User: The target is a bacterial cyclophilin-like domain-containing protein: MIKDMQIDGTVLDVEWENNNTVKELKEELKQGEVTIQLSKYSDFEQVGELGKTYSSSDKRITAEAGDIMLYSGNKIVVFYGANTWEYTRIGKIKNLSKEEIKRLLSNSDVVLKIKME
The starting nanobody, numbered sequentially along its chain, is: QVQLQESGGGTVQPGGSLKLSCSAAPESGITIKAMGWFRQAPGQEREFVAGIRWSSVWTYYADSVKGRFTISRDNAMNAVYLQMNSVKAEDTAVYYCAAPTELGKPYRAESYNYWGQGTQVTVSS

Here is the predicted structure of the unmutated complex.
Amino acid sequence: MIKDMQIDGTVLDVEWENNNTVKELKEELKQGEVTIQLSKYSDFEQVGELGKTYSSSDKRITAEAGDIMLYSGNKIVVFYGANTWEYTRIGKIKNLSKEEIKRLLSNSDVVLKIKME
Amino acid sequence: QVQLQESGGGTVQPGGSLKLSCSAAPESGITIKAMGWFRQAPGQEREFVAGIRWSSVWTYYADSVKGRFTISRDNAMNAVYLQMNSVKAEDTAVYYCAAPTELGKPYRAESYNYWGQGTQVTVSS
Repeated sequence: MIKDMQIDGTVLDVEWENNNTVKELKEELKQGEVTIQLSKYSDFEQVGELGKTYSSSDKRITAEAGDIMLYSGNKIVVFYGANTWEYTRIGKIKNLSKEEIKRLLSNSDVVLKIKME
Repeated sequence: QVQLQESGGGTVQPGGSLKLSCSAAPESGITIKAMGWFRQAPGQEREFVAGIRWSSVWTYYADSVKGRFTISRDNAMNAVYLQMNSVKAEDTAVYYCAAPTELGKPYRAESYNYWGQGTQVTVSS
């Protein structure tokens, strides 16, 4: 199980999607940990490289603040605003308000860490 | 060709700490994409300890060392480190660093083409 996701030390409670992307990510996390430097892109997302390509089932989706998406098979995207594009869902942040998410993600580039215990 | 050189081995007491280093000297035109640490105790097969992709995005650990050992790399140098904390008698082994020509499964020795000469770690009271 994915048990610890953090952005700049802030612990996130993420509701994970049930799909092949998340299944593959969980298998890698059984043996590894990921630390991703994210970068602000436009006024609605932080994006970073996952370091490998995952199975995806992209659909045209309107993402909103708190959504976590796979983009182009190899990038993780964490939203603090809205955008409509081709994504595969990874999960959704549940323990922060949209205002808290925007504060966390809109000011500077952040570091995402994911691990299992 | 990539030449790998381990250092930092020695004797340490149970519960203590030790930091291993591996420097890599690739020939011109060769890019190192990952590094791993393996170990071998007398009479045992070589076993995976830890691995890191050169981007530093992914790190990997054997269950036996998870939470105690940390792999890292120097962004300015072709070097990888293994910080060993809370060491146990079963950590006694020759430690080898290794690098692949192409990315593969990090825990499989078959994924690695270049190997160092090894450095001895001995955990004894």

Model: All the structures and outcomes discussed here come from computer predictions, and none is a laboratory measurement.

User: The first trial is S56→P in the binder's CDR2, where the serine makes no lasting contact with the target. What happens?

Model: The swap is predicted to be beneficial and joins the baseline. P56 nestles against the target's V34, I36 and L50. Its nonpolar ring probably suits this hydrophobic patch better than a hydroxyl does, and may stiffen the loop. The gain comes even though binder W58 loses a hydrogen bond to the target's L50 backbone and binder Y60 stops resting against target E28.

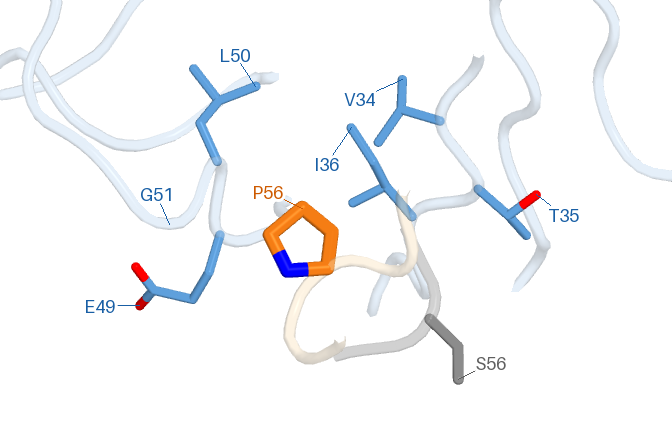
S56→P near target V34, I36 and L50, with the old side chain gray, the new one orange and target residues blue. Here and below, any dashes link polar atoms that lie close in one sampled model; the text follows the consensus of the predictions, so the two can differ.

User: What about V57→Y + T59→H + Y60→Q in CDR2? V57 and T59 form backbone hydrogen bonds with target T35 and E33, respectively, and Y60 lies against target Q31 and G32.

Model: This combination is predicted to be strongly deleterious, so the baseline stays. The binder has no reliable placement on the target. Disturbed backbone pairing or the loss of the ring at 60 could be responsible, but the swaps cannot be separated.

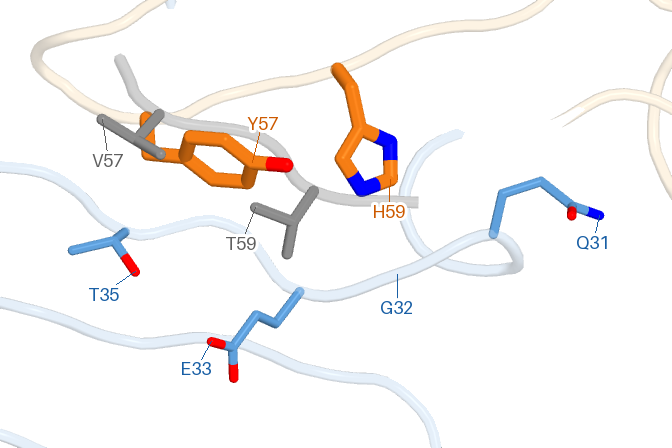
V57→Y and T59→H beside target Q31, G32, E33 and T35.

User: Take S55→V + L103→N + Y107→L. S55 in CDR2 grazes target G51. In CDR3, L103 has no steady contact and Y107 leans on target Q31.

Model: Together they are predicted to be beneficial, and all are carried forward. V55 still only grazes G51, N103 stays clear of the target, and L107 just brushes Q31. These contacts do not explain the gain.

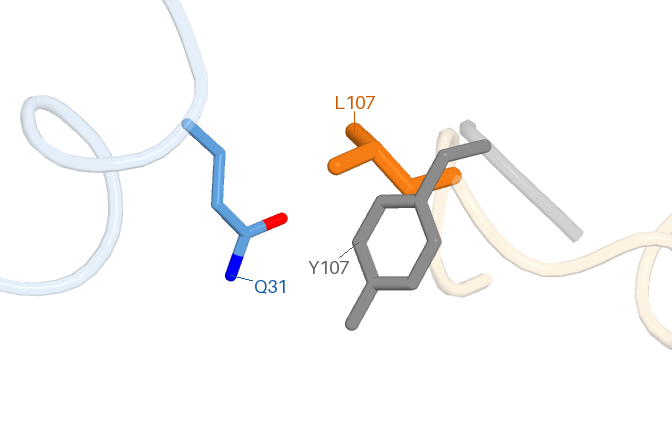
Y107→L next to target Q31.

User: How does V57→M + T59→K + Y60→F fare? The old residues again provide the backbone bonds to target T35 and E33 and the contact with Q31 and G32.

Model: The predicted effect is beneficial, making this the new baseline. Both backbone bonds survive, M57 adds side-chain contact with T35, and F60 covers Q31 and G32 without needing a hydroxyl. Binder R53 also gains a salt bridge to target E28. A lysine may suit this acidic neighborhood, although no single swap can take the credit.

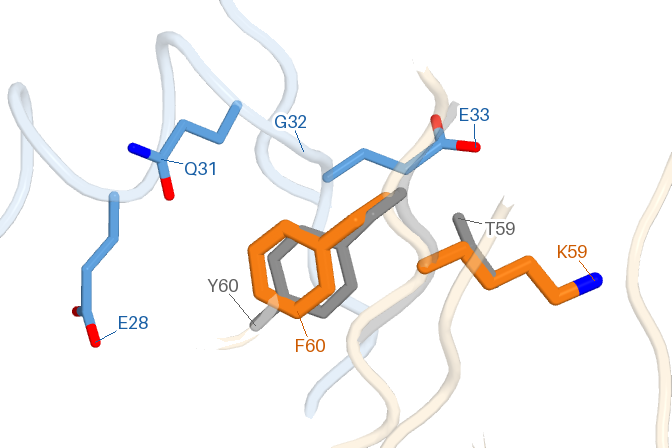
Y60→F and T59→K with target E28, Q31, G32 and E33.

User: Consider P56→Q + W58→K + K59→Y. P56 sits on target V34, I36 and L50, and K59 pairs with the E33 backbone. W58, also in CDR2, touches target L25, E28, L29, G32, E33 and V34.

Model: The prediction is sharply deleterious, and the swaps are dropped. No credible complex emerges. A plausible reason is that polar glutamine and charged lysine replace rings that covered largely hydrophobic surface, though Y59 may contribute too.

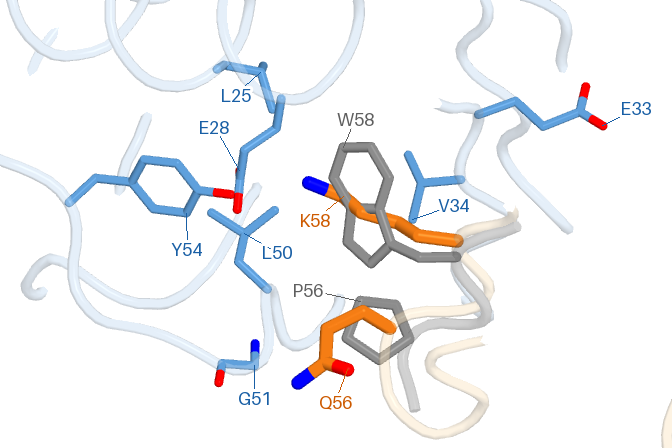
W58→K and P56→Q, overlaid on the earlier pose, near target L25, E28, V34 and L50.

User: And R53→Y + F60→P + L107→R? R53 in CDR2 forms the salt bridge with target E28, F60 covers Q31 and G32, and L107 rests on Q31 in the current baseline.

Model: These are predicted to be highly deleterious and are not kept. The binder's position becomes uncertain. Tyrosine cannot make the salt bridge, and proline removes an aromatic ring while constraining the backbone beside the paired segment. Either could matter, as could the new charge at 107.

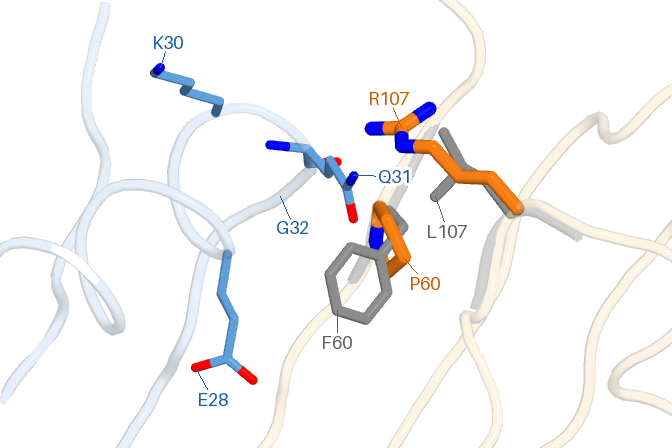
F60→P and L107→R, overlaid on the earlier pose, by target E28, K30, Q31 and G32.

User: What comes of M57→F + F60→N + L107→I? M57 has backbone and side-chain contact with target T35, while F60 and L107 both touch Q31, and F60 also G32.

Model: The baseline holds, as the predicted result is strongly deleterious. There is no dependable pose to inspect. Small, polar asparagine may be a poor substitute for the flat ring at 60, but the other swaps could share the blame.

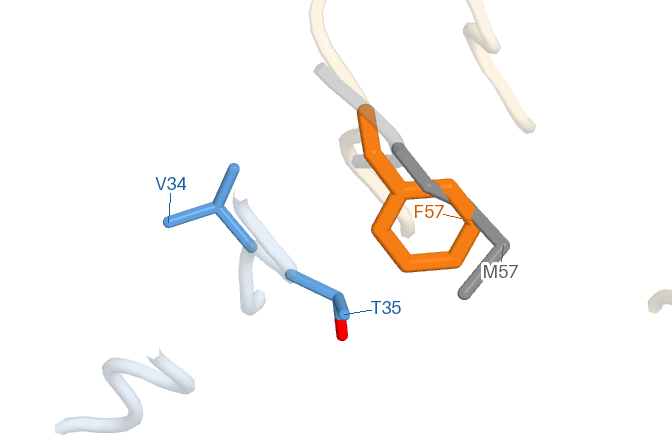
M57→F, overlaid on the earlier pose, beside target V34 and T35.

User: Suppose it is R53→Y + P56→G + F60→Q. The old residues supply the bridge to target E28, the contact with V34, I36 and L50, and the cover over Q31 and G32.

Model: A large deleterious effect is predicted, so none is retained. The binder fails to settle convincingly on the target. Losing a charge, a rigid nonpolar ring and an aromatic face together probably removes too much support, though their shares are unknown.

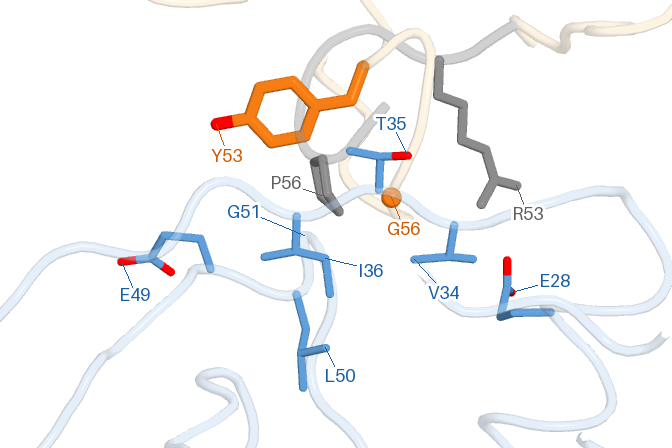
P56→G and R53→Y with target E28, V34, I36 and L50.

User: How about M57→I + W58→F + G104→R? M57 engages target T35, W58 spans the surface from L25 to V34, and G104 in CDR3 has no stable contact.

Model: This set is predicted to be severely deleterious and is discarded. No trustworthy binding arrangement appears. Phenylalanine is aromatic but smaller than tryptophan, so it may leave the site underfilled. Branching at 57 or a loop change from replacing glycine cannot be excluded.

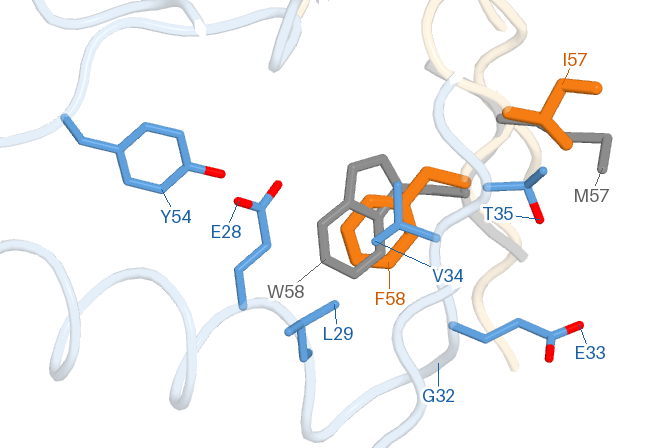
W58→F and M57→I near target E28, L29, V34 and T35.

User: What does M57→V do alone? The methionine bonds to target T35 through its backbone and touches it with its side chain.

Model: It is predicted to be neutral, and the baseline keeps M57. Valine preserves the backbone bond and loses the side-chain contact. That contact therefore seems to add little, suggesting that the earlier gain from V57→M + T59→K + Y60→F owes more to positions 59 or 60.

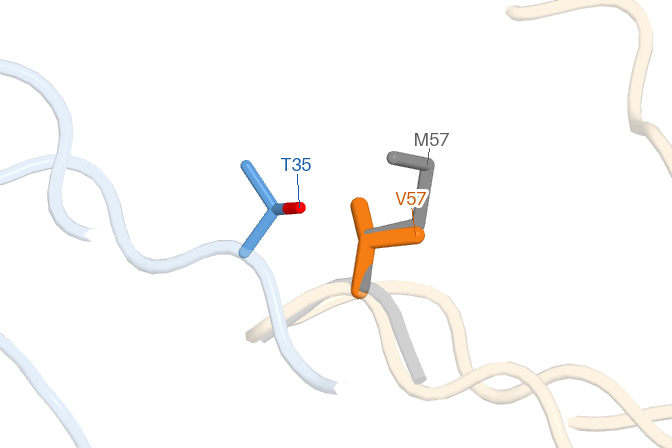
M57→V beside target T35.

User: What is the result of M57→N + F60→M + L107→F? M57 meets target T35, F60 meets Q31 and G32, and L107 meets Q31.

Model: It comes out strongly deleterious in the prediction and is left behind. The complex has no well-defined arrangement. Asparagine favors strand geometry less than methionine or valine, and flexible methionine may not replace a flat ring at 60. Neither idea is tested separately, nor is the added bulk at 107.

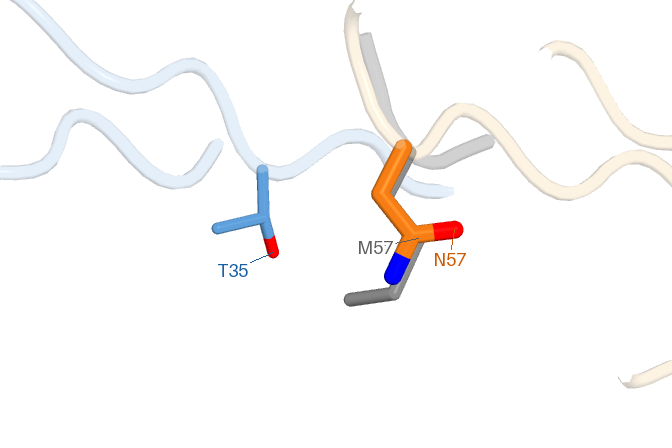
M57→N beside target T35.

User: Now take P56→G + M57→V + W58→Y. P56 touches target V34, I36 and L50, M57 pairs with T35, and W58 lies across L25, L29 and their neighbors.

Model: The baseline is unchanged, since the predicted effect is heavily deleterious. The variant cannot be placed with confidence. M57→V is neutral alone, which points toward the other swaps. Glycine would loosen the loop and vacate its patch, while tyrosine offers a smaller ring and brings a hydroxyl toward nonpolar surface.

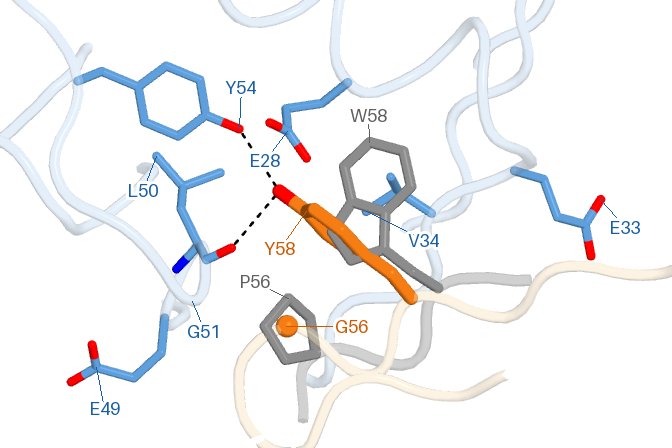
W58→Y and P56→G with target E28, V34, L50 and Y54.

User: What about W54→R? This CDR2 tryptophan makes no consistent contact with the target.

Model: The predicted effect is neutral, so W54 remains. Arginine does not engage the target either. The position probably tolerates such different chemistry because it lies outside the interface.

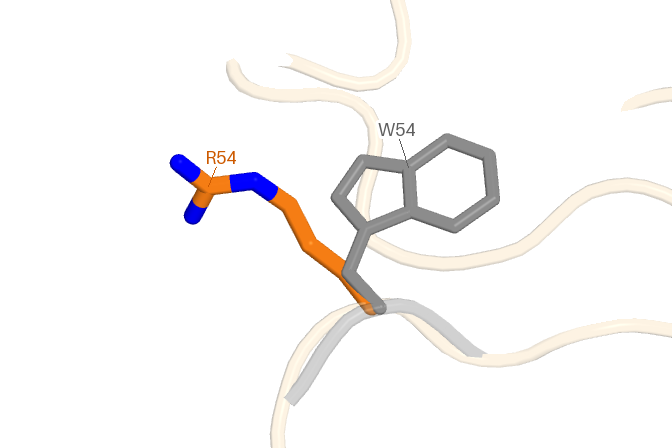
W54→R, with no target residue close enough to be drawn.

User: And W58→H by itself? The tryptophan contacts target L25, E28, L29, G32, E33 and V34.

Model: This lone swap is predicted to be strongly deleterious, and W58 stays. No convincing pose remains. Histidine's smaller, more polar ring probably cannot cover the hydrophobic surface where the target's helix meets its strand. That reading also fits the losses in combinations containing lysine, phenylalanine or tyrosine here.

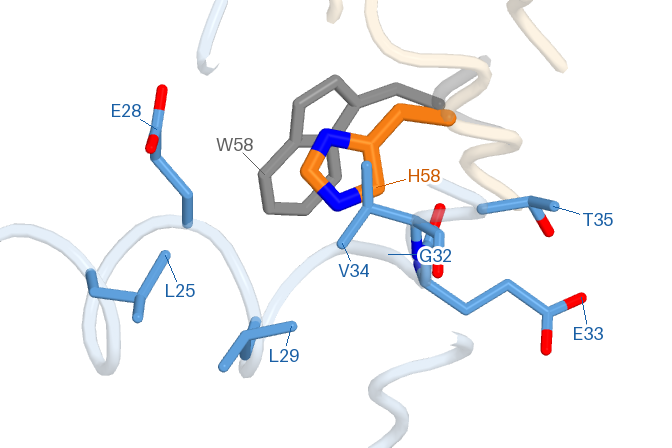
W58→H, overlaid on the earlier pose, among target L25, E28, L29 and V34.

User: How does P56→Y fare? The proline sits against target V34, I36 and L50.

Model: A steeply deleterious outcome is predicted, and P56 is retained. The binder again lacks a reliable placement. Tyrosine may be too bulky for this spot, and it gives up proline's backbone constraint. Since the original serine does allow a pose, crowding is a plausible cause.

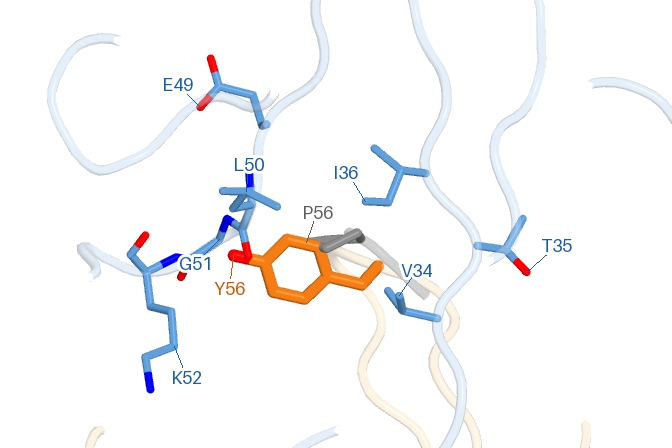
P56→Y, overlaid on the earlier pose, near target V34, I36, L50 and G51.

User: Which design is best overall, and what does this target want from a binder?

Model: The best carries S55→V + S56→P + V57→M + T59→K + Y60→F + L103→N + Y107→L: QVQLQESGGGTVQPGGSLKLSCSAAPESGITIKAMGWFRQAPGQEREFVAGIRWVPMWKFYADSVKGRFTISRDNAMNAVYLQMNSVKAEDTAVYYCAAPTENGKPLRAESYNYWGQGTQVTVSS

It is predicted to be far better than the start, though its modelled interface is only moderately certain. That interface also includes a salt bridge from the binder's framework K66 to target E117.

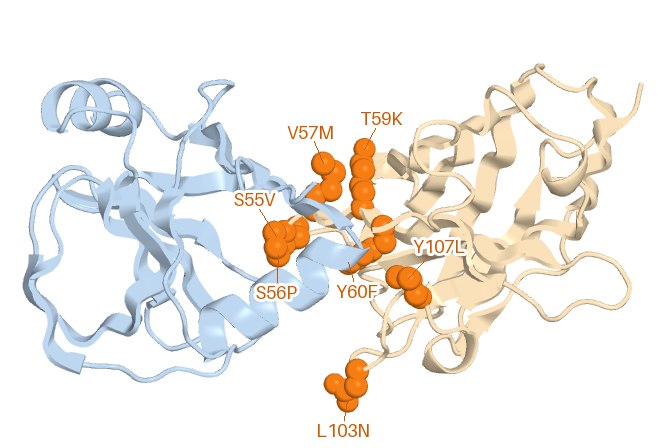
The whole final complex, with the target pale blue, the binder pale orange and side chains that differ from the start as orange spheres.

The predictions favor an interface carried by CDR2. The clearest preferences are tryptophan at binder position 58, over target L25, L29 and V34, and compact, rigid proline at 56, against target V34, I36 and L50. Binder positions 57 and 59 should preserve backbone pairing with target T35 and E33. Methionine or valine serves at 57, and lysine is compatible at 59.

The predictions also lean toward an aromatic ring at binder position 60, over target Q31 and G32, and arginine at 53, opposite target E28, although that evidence comes only from combined swaps. Binder L107 adds a modest contact with target Q31, while position 54 accepts tryptophan or arginine. The changes to avoid are a smaller or more polar residue at 58, a bulky one at 56 and, less certainly, losing the ring at 60.